Designing an antibody against an archaeal DUF7352 protein

A tyrosine on one of the target's strands offers an antibody both a ring to lean on and a hydroxyl for hydrogen bonding. The target is a DUF7352 domain-containing protein from an archaeon, and the binder is an antibody Fv with a heavy chain (HC) and a light chain (LC). Every structure and outcome here is a computed prediction, unverified by experiment.

The target sequence is: MKIFKYELKITDYQSLYLFEGAKILHIAEQDGKLFLWALVNPVAKHSWTVKIRIVGKGDSFNDIEEFPDFLGTAIMRSGSLVFHVFANLETKKQ

The starting design is: VH: QVQLQESGPGLVKPSQTLSLTCTVSAYSITSLSAWNWIRQHPGKGLEWIGYIDLLGTTYYNPSLKSRVTISRDTSKNQFSLKLSSVTAADTAVYYCARGDGRYTLASWGQGTTLTVSS VL: DIQMTQSPSSLSASVGDRVTITCRASQNLFEELAWYQQKPGKVPKPLIYSASKLASGVPSRFSGSGSGTDFTLTISSLQPEDVATYFCHQDLGNTATFGAGTKLELK

Predicted starting complex, target first:
């Protein structure tokens, strides 16, 4: 098992493609970018699609039921930008 | 509805820098979106140039990266393209477009023709 | 760099024909493949996203399929208003690529 770092796009919706059996560890800013760390088995199938929703200050989040899994909050630019990252981890079966 | 409109000089001489601006209305460029430039050469297909995100981070087509700068002016709700050292091969219709996570390039401007000629 | 091979480059078909256009990627895109339609004199518009999902307002005669490296756009019964150039598009990661396009004409 290894820990891989995945850059997240600064968009409202995206898909992240992980290895089967991966475990999401943390969301944070590094060097001005938004990252997700996951514990992965790099010889497993690379076939788990994770649907991600990012919500920022002032954004409406009316579709919370579609993204039930909270992954974390990233605080960026010394606190002036805050992003809350949600997912639907059940999408791995799709 | 979000609206995008390109503006620029129409004609640029070889070796100069082409400069285009996209004005966005009914939507903030500080939203969670990617703000793209695409071009289409006469009678040919689409070429993605690059985008700028809400953080101001830029991503460029590797074939153009050495000549391209995308920037934004959040106070005017605008983002801009500069392409340096132009040649006749840079003659094209230039589009700006908003990328969202559902449609990728969901909304397009009308395009502006830019001609590189002596 | 991800290379996109789109075929055919052009085709002619009659109203009512089933039309198939393909796009092949040089590496695994998973489902990150979109199709765009550009009618003559118009700006491109989204047709299919995530390989198989119809964009808003797109008629049900359009469908997309595939994953990984091989993708297909199908028009089940061609209509006169479907005369256009069709582009596949990938944006996996931080960069994007269009296919070269397929020009569709009526016989």
């Amino acid at each position: 098992m290894k820990i891989f770092k995945y850059e997240l796009k600064i968009t409202d919706y995206q898909s992240l493609y992980l290895f089967e059996g991966a475990k999401i560890l943390h969301i944070a800013e590094q060097d001005g970018k938004l990252f997700l760390w996951a514990l992965v088995n790099p010889v497993a199938k690379h076939s788990w699609t994770v649907k991600i929703r990012i919500v920022g200050k002032g954004d409406s989040f009316n579709d919370i039921e579609e993204f039930p899994d909270f992954l974390g909050t990233a605080i960026m630019r010394s606190g002036s930008l805050v992003f809350h990252v949600f997912a639907n981890l059940e999408t791995k079966k799709q | 509805q979000v609206q995008l409109q390109e503006s620029g000089p129409g004609l640029v001489k070889p070796s100069q820098t082409l400069s285009l601006t996209c004005t966005v209305s009914a939507y903030s460029i500080t939203s969670l979106s990617a703000w793209n430039w695409i071009r289409q050469h006469p009678g040919k297909g689409l070429e993605w140039i690059g985008y700028i995100d809400l953080l101001g981070t830029t991503y460029y087509n590797p074939s153009l990266k050495s000549r391209v700068t995308i920037s934004r002016d959040t106070s005017k709700n605008q983002f801009s393209l500069k392409l340096s050292s132009v040649t006749a091969a840079d003659t094209a219709v230039y589009y700006c477009a908003r990328g969202d996570g559902r449609y990728t390039l969901a909304s397009w401007g009308q395009g502006t023709t830019l001609t590189v000629s002596s | 760099d991800i290379q996109m091979t789109q075929s055919p480059s052009s085709l002619s078909a009659s109203v009512g024909d089933r039309v198939t256009i393909t796009c092949r990627a040089s590496q695994n895109l998973f489902e990150e493949l979109a199709w765009y339609q550009q009618k003559p004199g118009k700006v491109p518009k989204p047709l299919i996203y995530s390989a198989s999902k119809l964009a808003s307002g797109v008629p049900s005669r359009f469908s997309g399929s595939g994953s990984g490296t091989d993708f297909t756009l199908t028009i089940s019964s061609l209509q006169p208003e479907d005369v256009a150039t069709y582009f596949c598009h990938q944006d996996l990661g931080n960069t994007a690529t269009f296919g070269a396009g397929t020009k569709l004409e009526l016989k």

Numbering runs sequentially along each chain, and residues without HC or LC belong to the target. That tyrosine, Y17, starts out against LC F30, LC E32 and LC L92. The HC gathers around the target loop from K9 to D12 and reaches I54, M76 and F83. Each mutant is built on, and compared with, the best design so far, which we call the working design.

Would HC Y59L + LC F30G count as an affinity-maturing change? No, predicted affinity erodes severely. HC Y59, in CDR-H2, hydrogen-bonds to E7, while LC F30, in CDR-L1, rests against Y17 and H46. Leucine cannot make that bond and glycine has no side chain to pack. The mutant finds no reliable binding position, and either loss could be responsible.

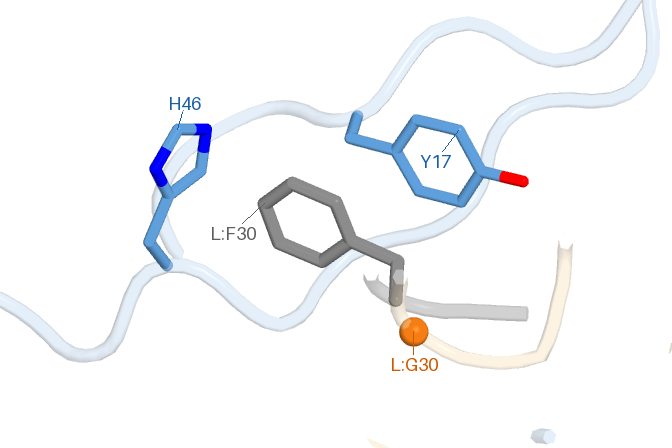
LC F30G is laid onto the earlier design's pose, with the old side chain in gray, the new residue in orange and target Y17 and H46 in blue. Here and below, any dashes link polar atoms that lie close in one sampled model; the text follows the consensus of the predictions, so the two can differ.

Is complex formation favoured or disfavoured by HC Y51W + LC F30T? Strongly disfavoured, the model predicts. HC Y51, in CDR-H2, only grazes K9, and tryptophan adds bulk there, while threonine takes away the ring facing Y17 and H46. No dependable pose emerges. LC F30 is common to both pairs, which makes it a suspect without isolating it.

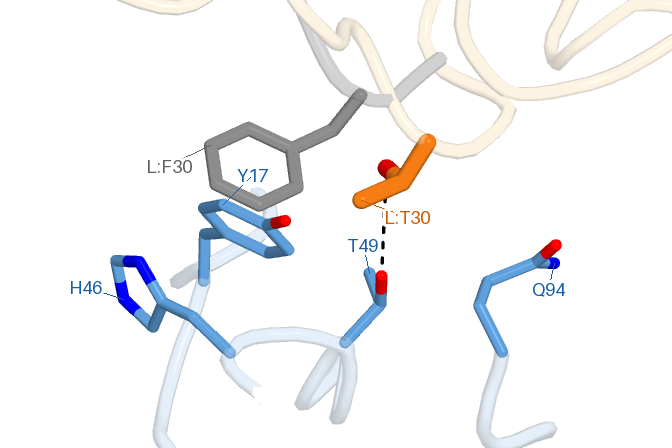
LC F30T is shown with target Y17, H46 and T49.

True or false: LC E32T would outperform the working design in binding the target. True, it is predicted to do better. In CDR-L1, the glutamate both packs against Y17 and hydrogen-bonds to it; threonine keeps just the hydrogen bond. Elsewhere, HC R102 gains a salt bridge to E66 and LC E31 a hydrogen bond to T49. A shorter, neutral partner for Y17 may let the antibody settle more closely. This mutant becomes the working design.

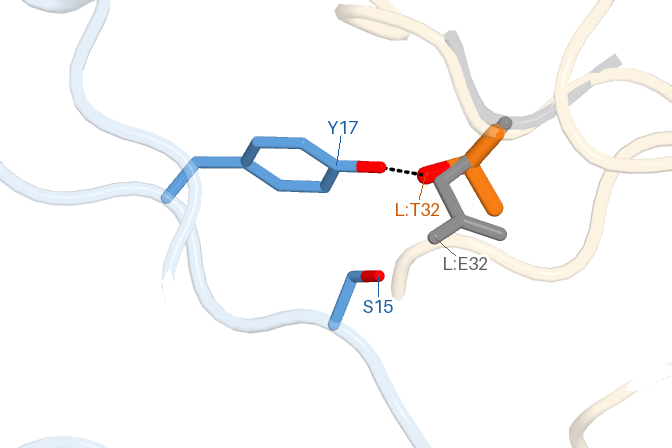
LC E32T is shown with target S15 and Y17.

Does LC F30M mature affinity? No, the predicted loss is large. This time the residue facing Y17 and H46 changes alone, and the model cannot place the antibody with any certainty. Methionine is hydrophobic but flexible, so these two target rings seem to want a flat, rigid partner. That could also account for both earlier pairs.

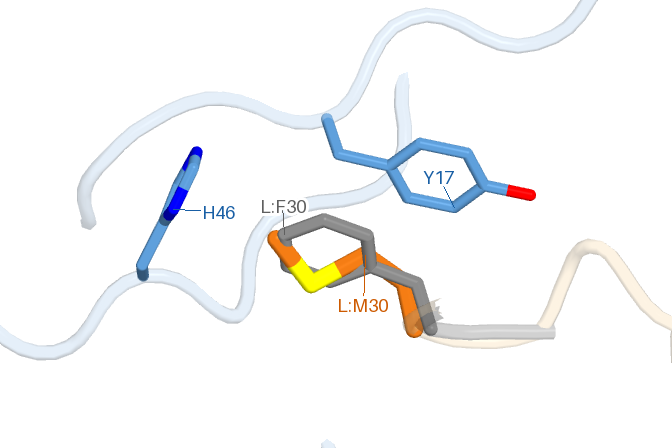
LC F30M is shown with target Y17 and H46.

Does LC T32Y favour or disfavour the complex? It is predicted to disfavour it heavily. Threonine hydrogen-bonds to Y17, and although tyrosine also has a hydroxyl, it holds it at the far end of a large ring. No convincing pose remains, perhaps because that ring does not fit here.

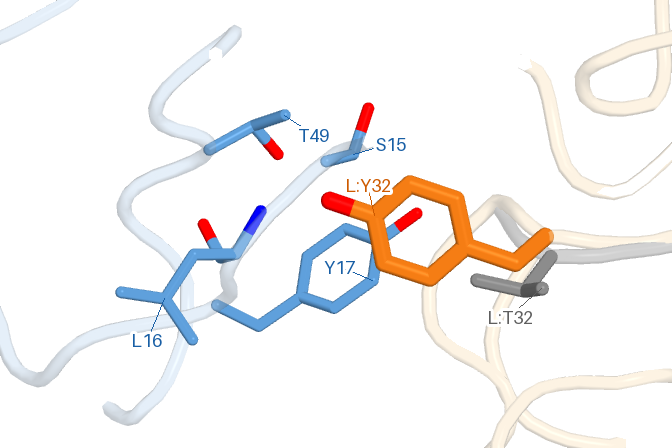
LC T32Y is laid onto the earlier design's pose, with target S15, L16, Y17 and T49.

True or false: HC R102W would beat the working design. False, the two are expected roughly to tie. This CDR-H3 arginine lies against Y13 and forms a salt bridge with E66. Tryptophan gives up the bridge but spreads across Y13, Q14, K51 and F67. Broader packing appears to repay the lost charge pair, and we keep the arginine.

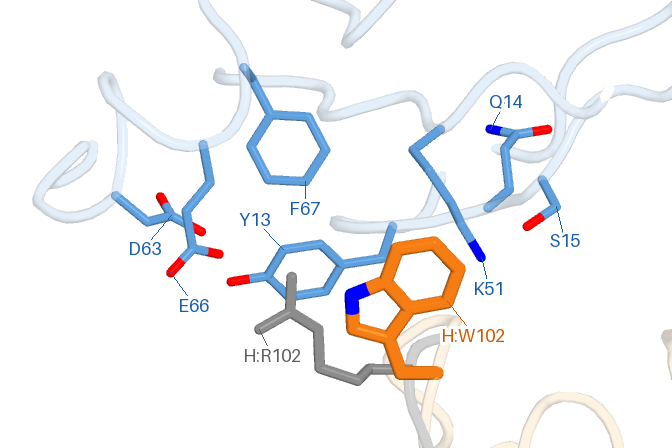
HC R102W is shown with target Y13, Q14, K51, E66 and F67.

Would HC L32I + HC L55S be affinity-maturing? No, computed affinity falls sharply. HC L32, in CDR-H1, nestles among I10, T11, D12, I54, V55 and F83, and its backbone hydrogen-bonds to that of D12. HC L55, in CDR-H2, touches I10 and M76 and bonds to R77 through backbone. Isoleucine branches closer to the main chain and serine removes hydrophobic bulk. Either might spoil the fit around I10, and the mutant has no trustworthy pose.

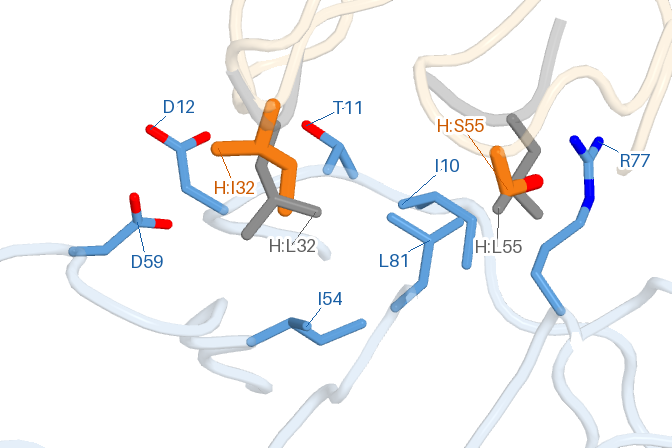
HC L32I + HC L55S is shown with target I10, T11, D12, I54, R77 and L81.

Is the complex favoured or disfavoured by HC G101L? Strongly disfavoured, by prediction. The CDR-H3 glycine only brushes D12 and Y13, whereas leucine packs against K9, Y13 and Q14, and HC L54 picks up I10. These added contacts do not explain the decline. Possibly the loop needs a backbone shape that only glycine adopts easily.

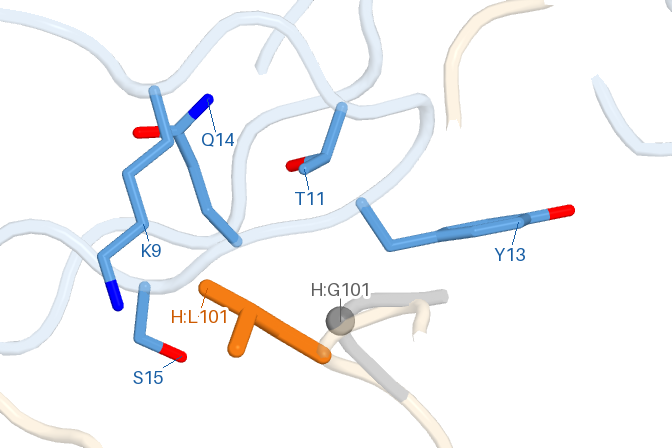
HC G101L is shown with target K9, Y13 and Q14.

True or false: HC D100V would bind better than the working design. False, it is predicted to underperform. Also in CDR-H3, the aspartate skims D12 and Y13, and valine just as lightly skims T11 and D12. HC L55 gains packing on F83 and HC G101 a backbone hydrogen bond to T11, so the contacts offer no clear cause. A branched side chain may constrain the loop awkwardly.

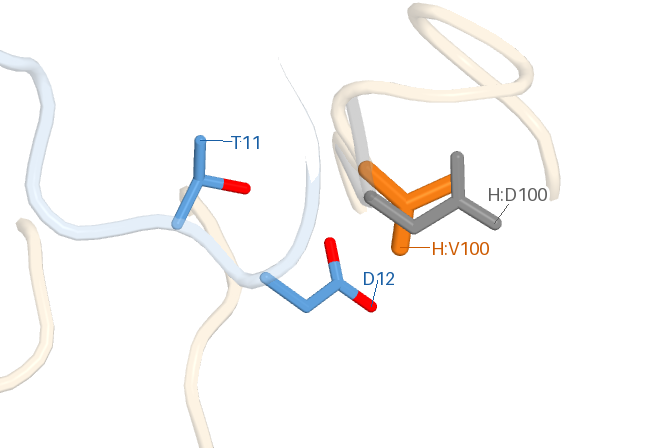
HC D100V is shown with target T11 and D12.

Is HC L32R an affinity-maturing change? No, predicted affinity stays about flat. Arginine keeps the leucine's packing and its backbone bond to D12, adding salt bridges to D12 and D59 and a hydrogen bond to the backbone of I54. HC L54 also shifts from L81 to I10. The arginine's long stem seems to stand in for leucine, while its charge comes close to target R53, which may offset the gains. The leucine stays.

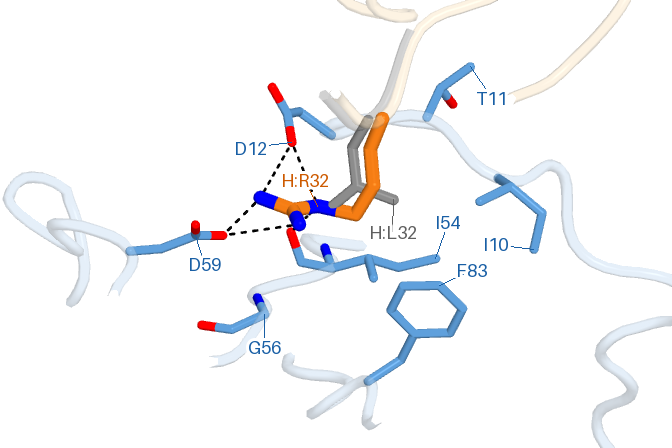
HC L32R is shown with target I10, D12, I54, D59 and F83.

Does HC Y59I + HC R98N favour or disfavour complex formation? The prediction is that it greatly disfavours it. Isoleucine cannot reproduce the tyrosine's hydrogen bond to E7, and asparagine lacks the charge with which HC R98, in CDR-H3, pairs with D12. Both mutations remove a partner for a target acid, and with no firm pose we cannot divide the blame.

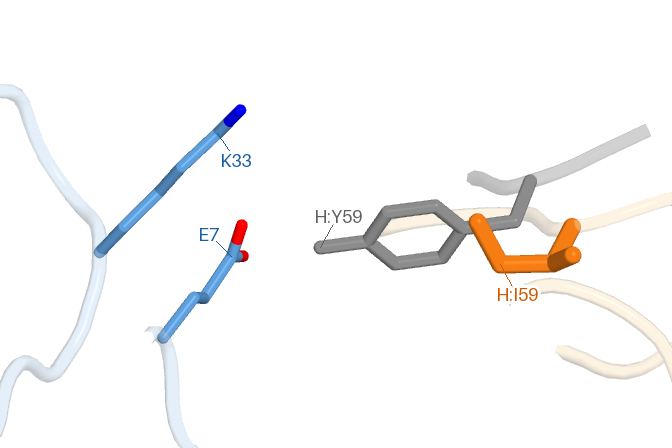
HC Y59I is shown with target E7 and K33.

True or false: HC D53I would outperform the working design. False, it is expected to fall far short. The CDR-H2 aspartate sits against I10, so a hydrophobic replacement might look natural, yet the model no longer settles on a pose. That contact alone does not explain why. Aspartate's compact, polar side chain may help shape the loop carrying HC L54 and HC L55.

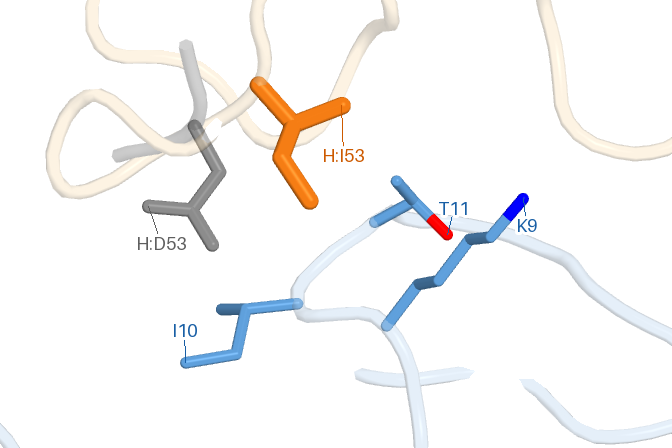
HC D53I is shown with target K9, I10 and T11.

Would HC D100R + LC D91Q mature affinity? No, modelled affinity erodes. Arginine packs against Y13, which the aspartate only skimmed. In CDR-L3, LC D91 holds K9 by a salt bridge and a backbone hydrogen bond, whereas glutamine makes no lasting contact. Among other shifts, HC R102 moves from Y13 to K9, HC D53 leaves I10 and HC G101 gains a backbone bond to D12. Crowding at Y13 or a looser grip on K9 could be the cause.

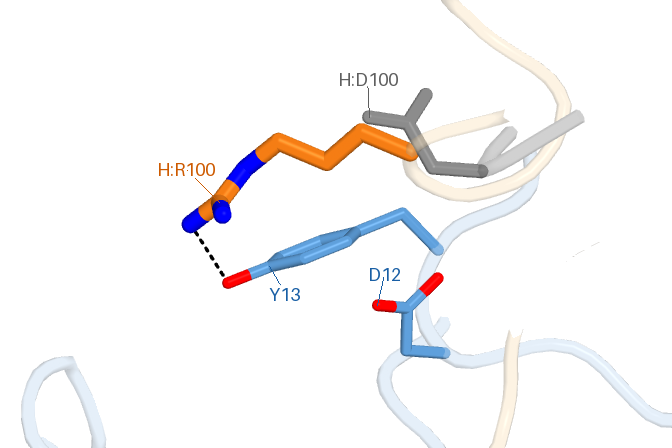
HC D100R is shown with target D12 and Y13.

Is complex formation favoured or disfavoured by HC D100G? Favoured, according to the model. Glycine makes only faint contact with D12, and its neighbour HC G101 gains a backbone hydrogen bond to that residue. The previous mutant had that bond too, so it is unlikely to be the whole story. Glycine removes a negative charge near D12 without the bulk of valine or arginine, and may free the loop to fit. This is the new working design.

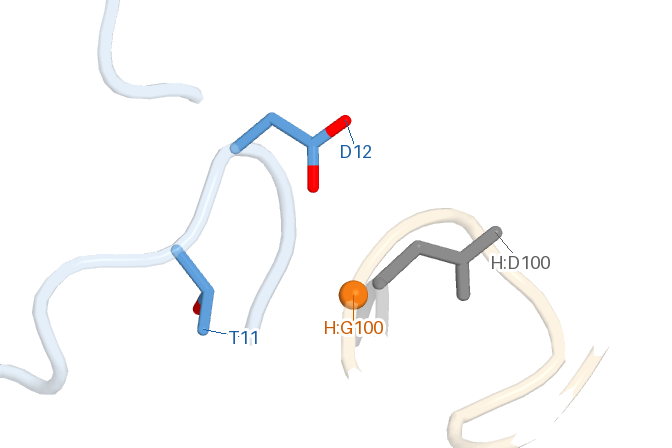
HC D100G is shown with target T11 and D12.

True or false: LC T32I would bind more tightly than the working design. False, its predicted binding is weaker. Isoleucine packs against Y17 but cannot hydrogen-bond to it, and LC L92 loses its own contact with that ring. Taken with glutamate and tyrosine, this suggests the position suits a small hydrogen-bonding residue.

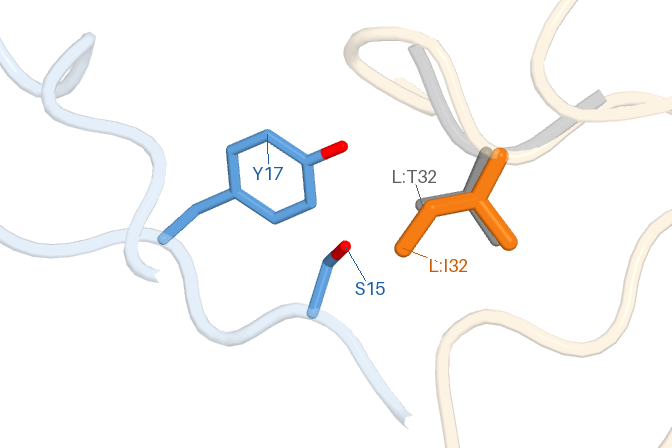
LC T32I is shown with target S15 and Y17.

Would HC S33K + LC D91N be considered affinity-maturing? Yes, predicted affinity improves. The CDR-H1 serine hardly reaches I10 and T11, while lysine lies against D12 and forms a salt bridge with it. Asparagine gives up the aspartate's bridge to K9 but keeps the backbone hydrogen bond, which glutamine did not. HC L54 trades L81 for I10, and HC G101 lets go of D12. The new charge pair is a plausible benefit, but neither mutation is tested alone. Both enter the working design.

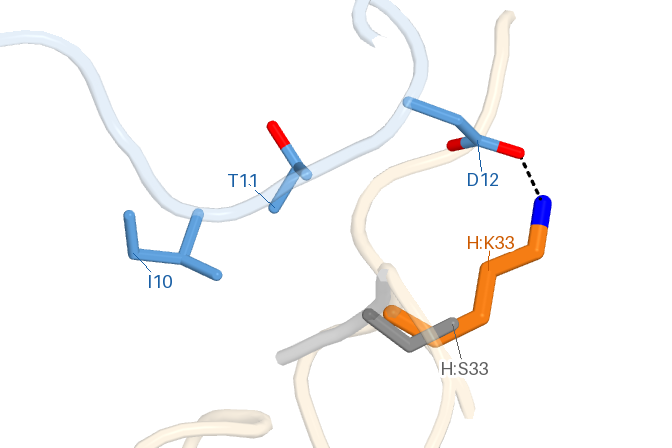
HC S33K is shown with target I10, T11 and D12.

Does HC L32T + HC R102I favour or disfavour the complex? It strongly disfavours it in the model. Threonine keeps T11, D12 and F83 and reaches D59 with a hydrogen bond, but loses the leucine's packing on I10, I54 and V55. Isoleucine still touches Y13 but forfeits the arginine's salt bridges, now to both D63 and E66. HC G101 regains its bond to D12. Each replacement may be too short for its place, though their effects cannot be separated.

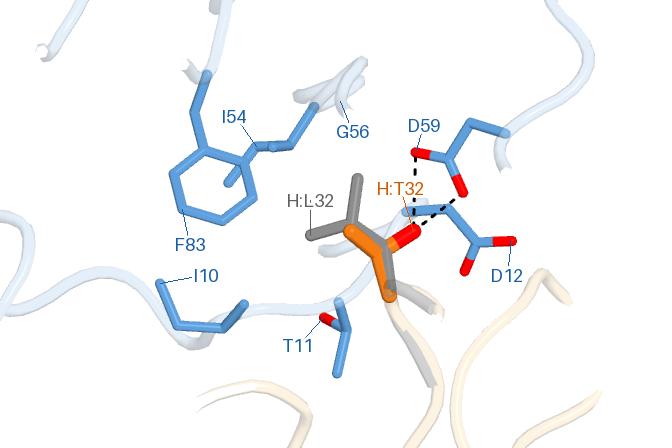
HC L32T is shown with target I10, D12, I54, D59 and F83.

The best design overall therefore carries HC S33K + HC D100G + LC E32T + LC D91N. It is predicted to bind far better than the starting design, and its interface is modelled with confidence.

Its sequence is: VH: QVQLQESGPGLVKPSQTLSLTCTVSAYSITSLKAWNWIRQHPGKGLEWIGYIDLLGTTYYNPSLKSRVTISRDTSKNQFSLKLSSVTAADTAVYYCARGGGRYTLASWGQGTTLTVSS VL: DIQMTQSPSSLSASVGDRVTITCRASQNLFETLAWYQQKPGKVPKPLIYSASKLASGVPSRFSGSGSGTDFTLTISSLQPEDVATYFCHQNLGNTATFGAGTKLELK

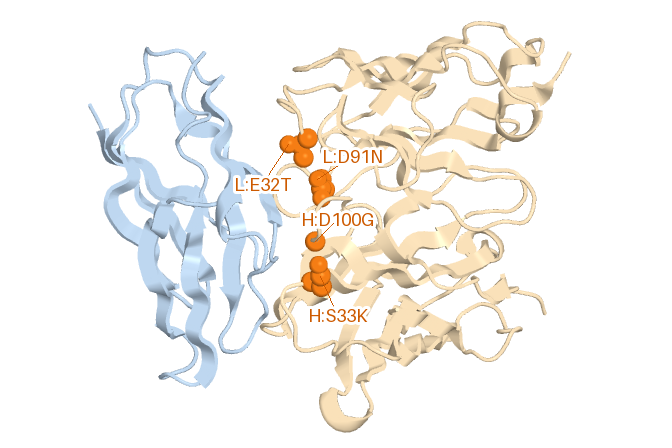
The final complex is shown with the target in pale blue, the binder in pale orange and the side chains that differ from the start as orange spheres.

So what does this target want from a binder? Around Y17 and H46, the predictions favour an aromatic ring at LC 30 and a small hydrogen-bonding side chain at LC 32. For the patch formed by I10, I54, V55 and F83, they favour leucine or the long stem of arginine at HC 32, with aspartate kept at HC 53 and leucines alongside at HC 54 and HC 55. Near D12 and Y13 they favour glycine at HC 100 and HC 101, and a large residue at HC 102, either arginine to reach D63 and E66 or tryptophan to pack broadly.

On weaker evidence, from paired mutations, they favour positive charge toward D12 from HC K33 and HC R98, tyrosine at HC 59 for E7, and a residue at LC 91 that preserves the backbone bond to K9. They argue against removing the ring at LC 30, putting a bulky or purely hydrophobic residue at LC 32, or filling the CDR-H3 glycine positions, even where a larger side chain would touch more of the target.